Client: What is the target?

Consultant: It is a putative Se/S carrier protein-like domain-containing protein from a Clostridiales bacterium, possibly just one domain of it. The site spans a helix, a short strand and nearby loops.

Client: The target sequence is: MQKCILVKSVTHAQKAKSLLSSKGISSYISKQNYSKSLGCAWCVKIESGDINKSINVLESGGVKMTGDIFDV

The starting antibody Fv is: VH: EVQLLESGGDLIQPGGSLRLSCAASGVDLEYSAMSWVRQAPGKGLEWVSIITLAGRTYYADSVKGRFTISRDNSKNTLYLQMHSLRAEDTAVYYCARIELYSLMTVWGKGTTVTVSS VL: DIVMTQSPSFLSASVGDRVTITCRASQGIDDDLAWYQQKPGKAPKLLIQAASTLQSGVPSRFSGSGSGTEFTLTISSLQPEDFATYYCQQYEGFRATFGQGTKVEIK

This is the structural model for those sequences.
């Protein structure tokens, strides 16, 4: 089961993927169209078992997460 | 729709303790950053505390060491535990849902704390 | 902490007036600036994020501009429901700071 972490931009999504990869966490990027608050938002998909480590890695690495995290 | 409702405000003596609650609906607090903001009578807004998505906590210098922010995911409730209360802590306390570091997108309606002898 | 300074602190205006409120940050915050409206006895309401992006349902007479250290909130034609206190707030980091507020009252 996977979760989507919404981030502010494609640049943040790419940074997120690189940071997660450096910690051994697999992730996939997909575009989330028409975010009401950010225009284009991006989903960083991860396995649910990696969610807490991923949030910590991304927050520590300065990735701007919107605060939206949901199951996919 | 996200809704936030604070409770637990009271009249209390200096040095006392109080716990504020913020019940959330329309959002899982497990995956939400949340903040407390207060407003003294006739004064402006003052940020008090934040709990981030990762669970890190930050406090205004005026409350650090006396207040503790926490959440109980099973009750979908945010808390502010206050100790060693002072007259200057008298305020309406709001909880707020956070996006992007500290943008406050949804506010509760507030609960009043009065610290007076 | 980043100090936010609003000007003016108090403003008296008539319905139909153009109102401008300024907010200055003590260091650069890019566009990480929000404007809130608060009416007496009510919680604040987010009006503008990212310096210039209006929230859904906010009338188009409200506009925001600026980046870096200088920001403005403009109400192009003041309406009776716009008499309130307005706050700017930086959200560049986790430690939020607010301007002291601008109270807009009926002249």
């Amino acid at each position: 089961m996977q979760k989507c972490i919404l981030v502010k931009s494609v640049t943040h999504a790419q940074k997120a993927k690189s940071l997660l990869s450096s910690k051994g966490i697999s992730s996939y990027i997909s575009k989330q169209n028409y975010s009401k608050s950010l225009g284009c938002a991006w989903c960083v998909k991860i396995e649910s078992g990696d969610i807490n480590k991923s949030i910590n890695v991304l927050e520590s690495g300065g990735v701007k997460m919107t605060g939206d995290i949901f199951d996919v | 729709e996200v809704q936030l409702l604070e409770s637990g405000g009271d009249l209390i003596q200096p040095g006392g303790s109080l716990r504020l609650s913020c019940a959330a609906s329309g959002v899982d607090l497990e995956y939400s950053a949340m903040s407390w903001v207060r407003q003294a009578p006739g004064k402006g807004l003052e940020w008090v505390s934040i709990i981030t998505l990762a669970g890190r906590t930050y406090y205004a210098d005026s409350v650090k060491g006396r207040f503790t922010i926490s959440r109980d995911n099973s009750k979908n409730t945010l808390y502010l535990q206050m100790h060693s209360l002072r007259a200057e802590d008298t305020a309406v306390y709001y909880c707020a849902r956070i996006e992007l570091y500290s943008l406050m997108t949804v506010w509760g309606k507030g609960t009043t704390v009065t610290v007076s002898s | 902490d980043i100090v936010m300074t609003q000007s003016p602190s108090f403003l008296s205006a008539s319905v139909g007036d153009r109102v401008t409120i300024t907010c200055r940050a003590s260091q650069g915050i890019d566009d990480d600036l929000a404007w809130y409206q608060q009416k007496p006895g009510k919680a604040p309401k987010l009006l503008i994020q990212a310096a210039s992006t209006l929230q859904s349902g906010v009338p188009s007479r409200f506009s925001g501009s600026g980046s870096g250290t200088e920001f403005t909130l403009t109400i192009s034609s003041l309406q009776p429901e716009d008499f309130a206190t307005y706050y700017c707030q930086q959200y560049e980091g986790f430690r939020a700071t607010f301007g002291q507020g601008t109270k807009v009252e009926i002249k």

Consultant: Numbering runs sequentially along each chain. All structures and binding effects here are computed predictions, with no experimental measurements behind them.

Client: The first round swaps heavy tyrosine 31 to glutamate. What does the tyrosine touch?

Consultant: In CDR-H1, it rests against the target's Ile51, Ile55 and Ile69. Predicted affinity falls with the swap. Glutamate only grazes Gly67 and Ile69, and heavy Arg56 loses its hydrogen bond to target Ser60, although light Tyr91 and Glu92 gain backbone hydrogen bonds to Lys64. A charged group is probably poor cover for this greasy patch.

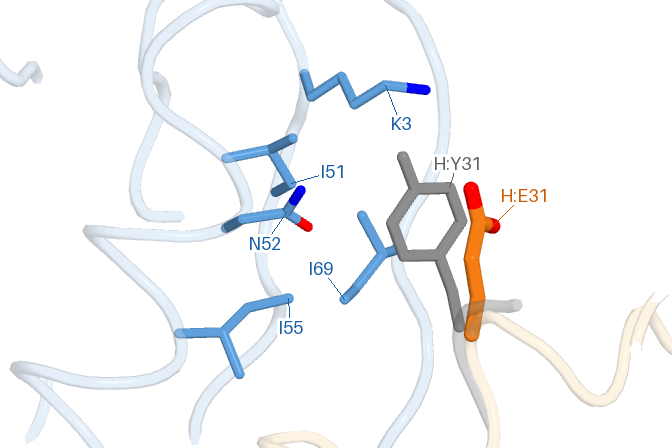
Heavy tyrosine 31 to glutamate near Ile51, Ile55 and Ile69, with the old side chain gray, the new one orange and target residues blue. Only one of the repeated predictions is pictured each time, with dashes for its possible hydrogen bonds; only those that persist from model to model count as bonds in the text.

Client: What about heavy glutamate 30 to glutamine, with light phenylalanine 94 to tyrosine?

Consultant: Heavy Glu30 has no lasting contact, while light Phe94, in CDR-L3, lies against the target's Glu59. The pair is predicted to be harmless but no improvement, so it is not kept. Gln30 stays clear of the target, and Tyr94 preserves the packing while adding a hydrogen bond to Glu59.

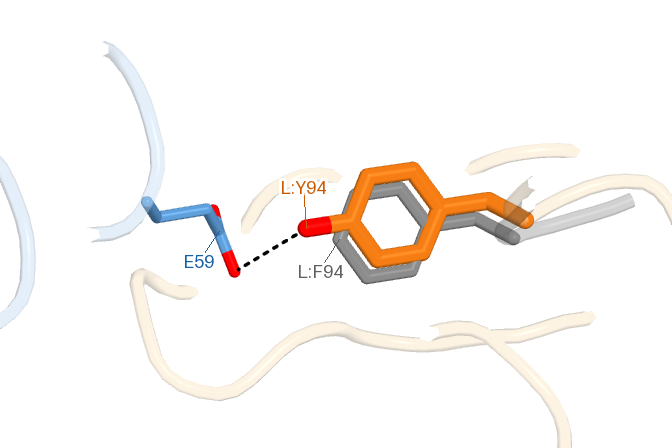
Light phenylalanine 94 to tyrosine, beside target Glu59.

Client: And light phenylalanine 94 to leucine, replacing that ring against Glu59?

Consultant: The design is predicted to bind worse than the start, which is still the best design so far. Leucine has no reliably modelled placement, so the reason is uncertain, but a flat aromatic ring may suit this spot better than a branched chain.

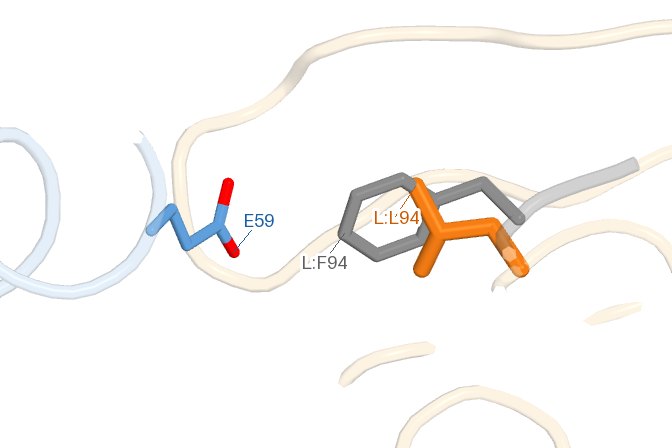
Light phenylalanine 94 to leucine, with target Glu59.

Client: Next is light aspartate 32 to glutamate.

Consultant: Asp32, in CDR-L1, forms a salt bridge with the target's Lys64. Computed binding goes up, making this the best design so far. Glutamate pairs with both Lys8 and Lys64 and also packs against Lys64. Its extra methylene probably lets the same charge reach both lysines.

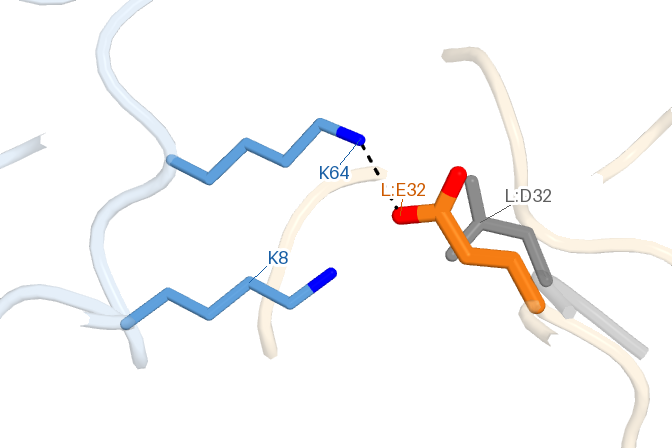
Light aspartate 32 to glutamate, with target Lys8 and Lys64.

Client: On that design, how about light aspartate 30 to glutamate and light glycine 93 to threonine?

Consultant: Neither original residue holds a steady contact. Together the swaps are predicted to be helpful, and both carry forward. The new residues make no steady contact either. Elsewhere, heavy Glu99 gains a salt bridge to target Lys36, and heavy Tyr101 loses a hydrogen bond to the Gly62 backbone. The effect may be indirect, and neither swap can be credited alone.

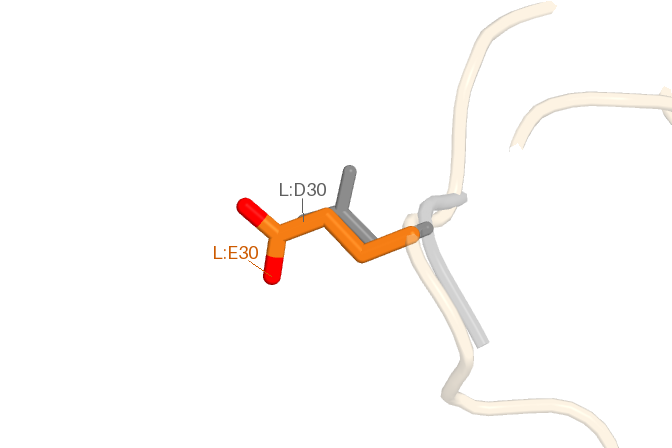
Light aspartate 30 to glutamate, with no target residue near enough to draw.

Client: What happens with heavy arginine 97 to asparagine?

Consultant: This CDR-H3 arginine forms a salt bridge with target Asp68 and a hydrogen bond to the Gly67 backbone, though it sits near the similarly charged Lys36. The variant is less likely to bind, by the model. Asparagine loses those contacts, and a backbone hydrogen bond gained between heavy Leu100 and target Thr66 does not make up for them. Arginine's reach and charge both seem useful.

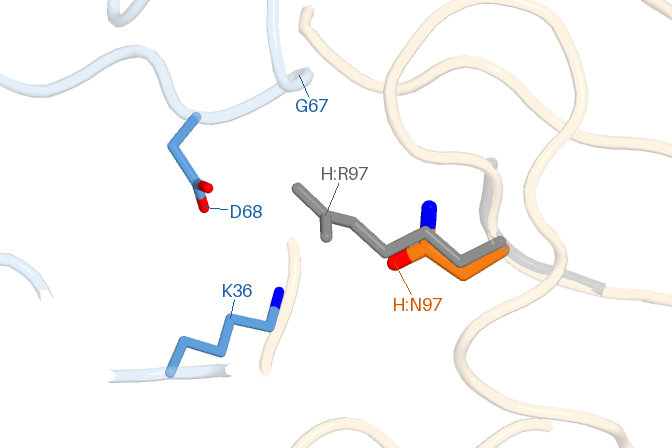
Heavy arginine 97 to asparagine, near target Lys36, Gly67 and Asp68.

Client: Then heavy glutamate 99 to aspartate, along with light glutamate 32 to proline?

Consultant: Heavy Glu99 pairs with target Lys36 and leans on Thr66, close to the negative Asp68. Light Glu32 bridges Lys8 and Lys64. Predicted affinity falls sharply. Asp99 merely brushes Leu38 and the stretch from Met65 to Gly67, and Pro32 has no steady contact. Heavy Leu53 also loses its backbone hydrogen bond to Glu59, while heavy Tyr31 picks up Lys3. The lost salt bridges are a plausible cause, but the swaps cannot be separated.

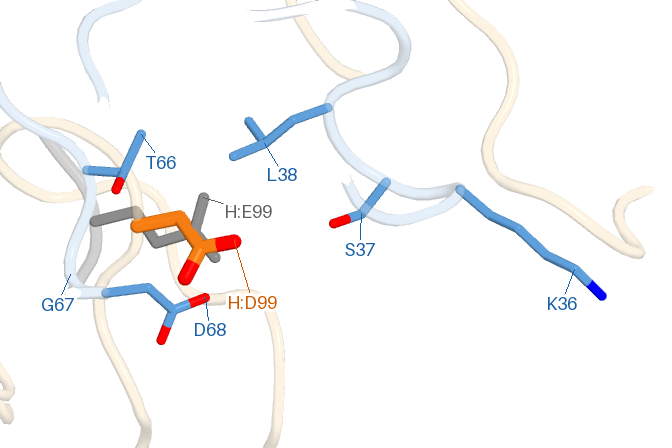
Heavy glutamate 99 to aspartate, near target Lys36, Thr66 and Asp68.

Client: What of heavy tyrosine 31 to leucine with heavy leucine 100 to glutamate?

Consultant: Tyr31 covers the three isoleucines. Leu100, in CDR-H3, nestles against target Lys8, Lys64 and Thr66, and its backbone bonds to that of Met65. The combination is predicted to bind much worse. Leu31 reaches only Ile69. Glu100 keeps the backbone bond and pairs with Lys8 but gives up the packing, and heavy Leu53 again loses its bond to Glu59. One salt bridge apparently cannot repay so much lost nonpolar contact, though either swap could dominate.

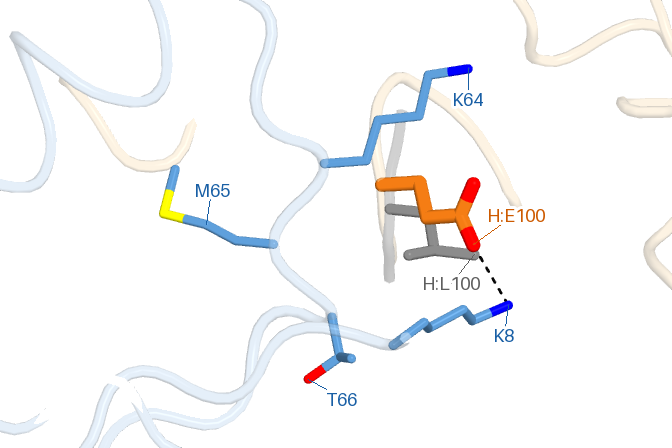
Heavy leucine 100 to glutamate, among target Lys8, Lys64, Met65 and Thr66.

Client: And light glutamate 92 to aspartate?

Consultant: Glu92, in CDR-L3, has no persistent contact here. Computed binding stays about level, and the swap is not kept. Aspartate does form a salt bridge with target Lys64, which may add little because light Glu32 already pairs with that lysine.

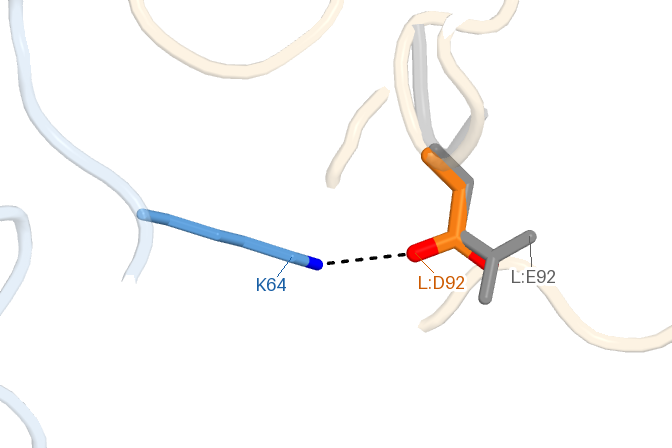
Light glutamate 92 to aspartate, beside target Lys64.

Client: How does heavy threonine 105 to aspartate fare?

Consultant: Thr105, in CDR-H3, makes no steady contact with the target. The swap is predicted to be very harmful. Aspartate makes none either, but heavy Arg97 loses its bond to Gly67, heavy Glu99 its packing on Thr66, and heavy Leu100 its packing on Lys8. Glu99 gains a backbone bond to Gly67, and light Asp31 a salt bridge to Lys8. This reshuffling suggests that the new charge disturbs the loop's shape.

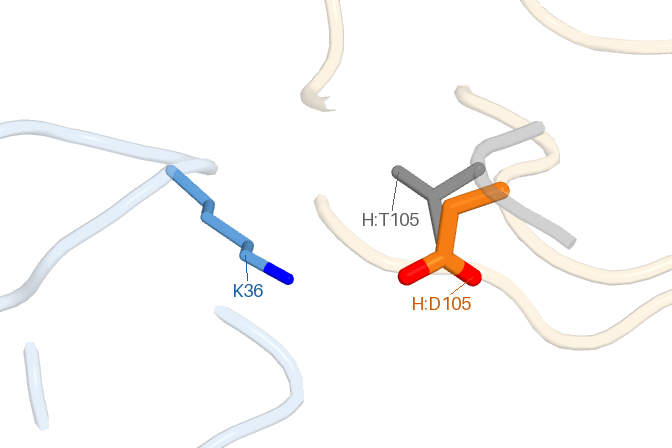
Heavy threonine 105 to aspartate, with target Lys36.

Client: What about heavy arginine 56 to glutamate?

Consultant: From CDR-H2, Arg56 forms a salt bridge with target Glu59 and a hydrogen bond to Ser60. Computed binding goes down steeply. Glutamate hardly touches Glu59, heavy Leu53 loses its bond there, and heavy Leu100 slips off both lysines. Repulsion between the two acids probably unsettles the wider interface.

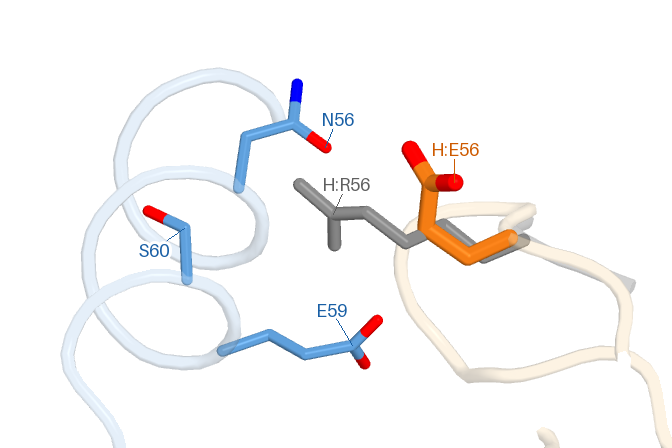
Heavy arginine 56 to glutamate, near target Asn56, Glu59 and Ser60.

Client: And heavy alanine 54 to valine, in the same loop?

Consultant: Ala54 sits against target Glu59 and bonds to it through its backbone. By the model, the variant is far less likely to bind. Valine touches Ile55, Asn56 and Glu59, but the backbone bonds to Glu59 from both this position and heavy Leu53 disappear. The added bulk likely holds the loop away from the helix.

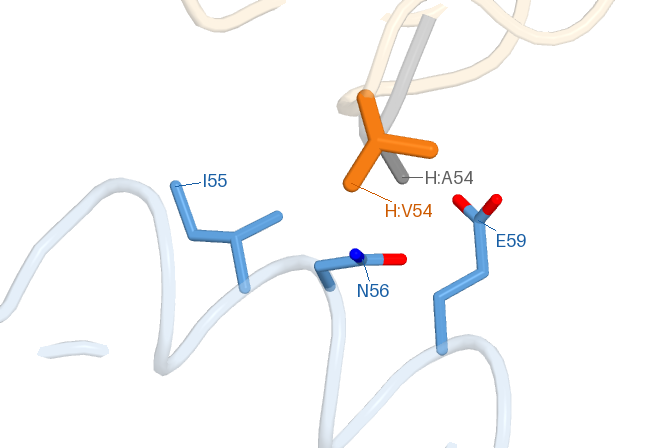
Heavy alanine 54 to valine, facing target Ile55, Asn56 and Glu59.

Client: Another round takes heavy glutamate 99 to serine.

Consultant: That glutamate pairs with target Lys36 and rests on Thr66, with Asp68 nearby. Predicted affinity rises, and this becomes the best design so far. Serine keeps the Thr66 packing and bonds to its backbone, while heavy Arg97 no longer sits close to Lys36. Relieving these like-charge encounters and adding a hydrogen bond seems to outweigh the lost salt bridge.

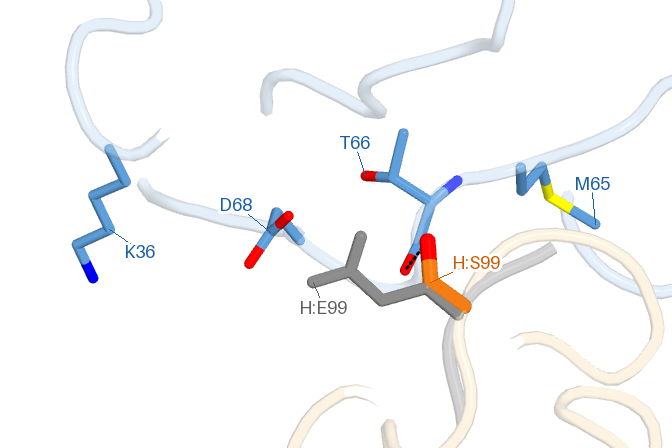
Heavy glutamate 99 to serine, near target Lys36, Thr66 and Asp68.

Client: From there, light glutamate 92 to arginine with light phenylalanine 94 to valine?

Consultant: Glu92 now just skims target Lys64, and Phe94 still lies against Glu59. This design is predicted to bind far worse. Arg92 brings positive charge close to Lys64, Val94 loses contact, and light Glu32 stops packing against Lys64. Both repulsion and the missing ring could contribute.

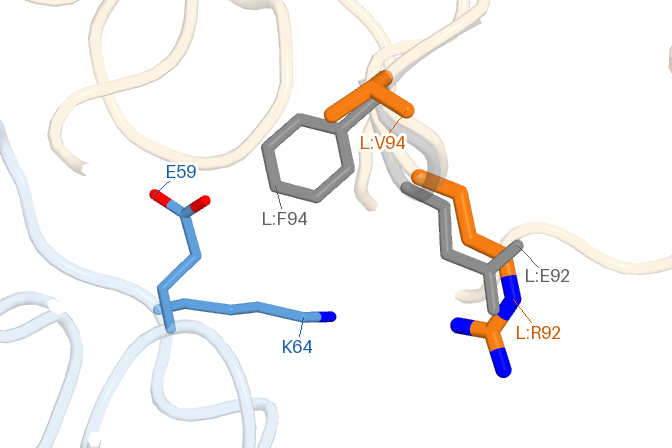
Light glutamate 92 to arginine and phenylalanine 94 to valine, with target Glu59 and Lys64.

Client: What about heavy methionine 34 to leucine?

Consultant: Met34, in CDR-H1, has no stable contact with the target. Predicted affinity is essentially unchanged, so methionine stays. Leucine makes no contact either, and is probably tolerated as a similar nonpolar residue.

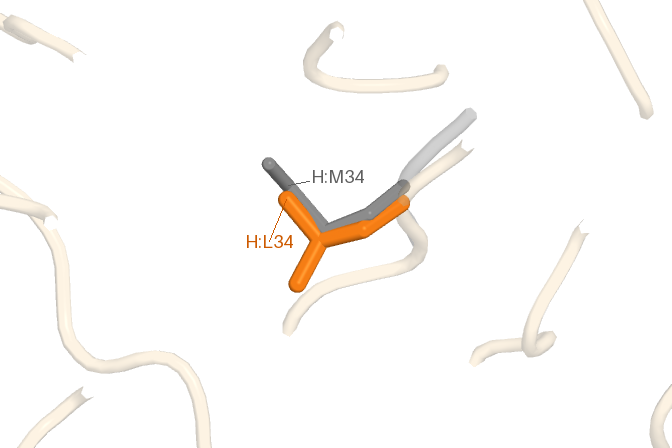
Heavy methionine 34 to leucine, with no target residue within drawing range.

Client: Which design comes out best overall?

Consultant: The one combining light Glu30, Glu32 and Thr93 with heavy Ser99. It is predicted to bind far better than the start, with a confidently modelled interface.

Its sequence is: VH: EVQLLESGGDLIQPGGSLRLSCAASGVDLEYSAMSWVRQAPGKGLEWVSIITLAGRTYYADSVKGRFTISRDNSKNTLYLQMHSLRAEDTAVYYCARISLYSLMTVWGKGTTVTVSS VL: DIVMTQSPSFLSASVGDRVTITCRASQGIEDELAWYQQKPGKAPKLLIQAASTLQSGVPSRFSGSGSGTEFTLTISSLQPEDFATYYCQQYETFRATFGQGTKVEIK

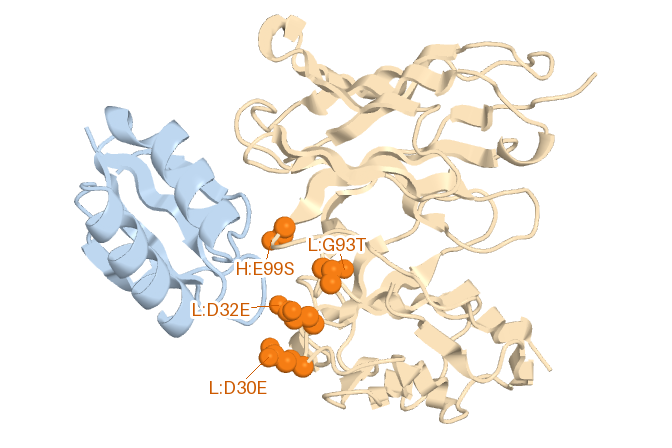
The final complex, with the target pale blue, the binder pale orange and side chains changed from the start as orange spheres.

Client: So what does this target want from a binder?

Consultant: The predictions favor a large aromatic at heavy 31 over the isoleucine patch. Around target Glu59, they favor a ring at light 94 and a small residue at heavy 54, leaving room for backbone hydrogen bonds. Arginine is preferred to an acid at heavy 56, although it is not a steady contact in the final model.

Along the target's Met65 to Asp68, they favor arginine at heavy 97, a small neutral hydroxyl at heavy 99 and, less certainly, nonpolar leucine at heavy 100. Target Lys8 and Lys64 suit an acid at light 32 long enough to reach both.

The things to avoid are like charges facing each other, charge on the isoleucine patch, bulk at heavy 54 and aspartate at heavy 105. An extra contact alone does not ensure better predicted binding.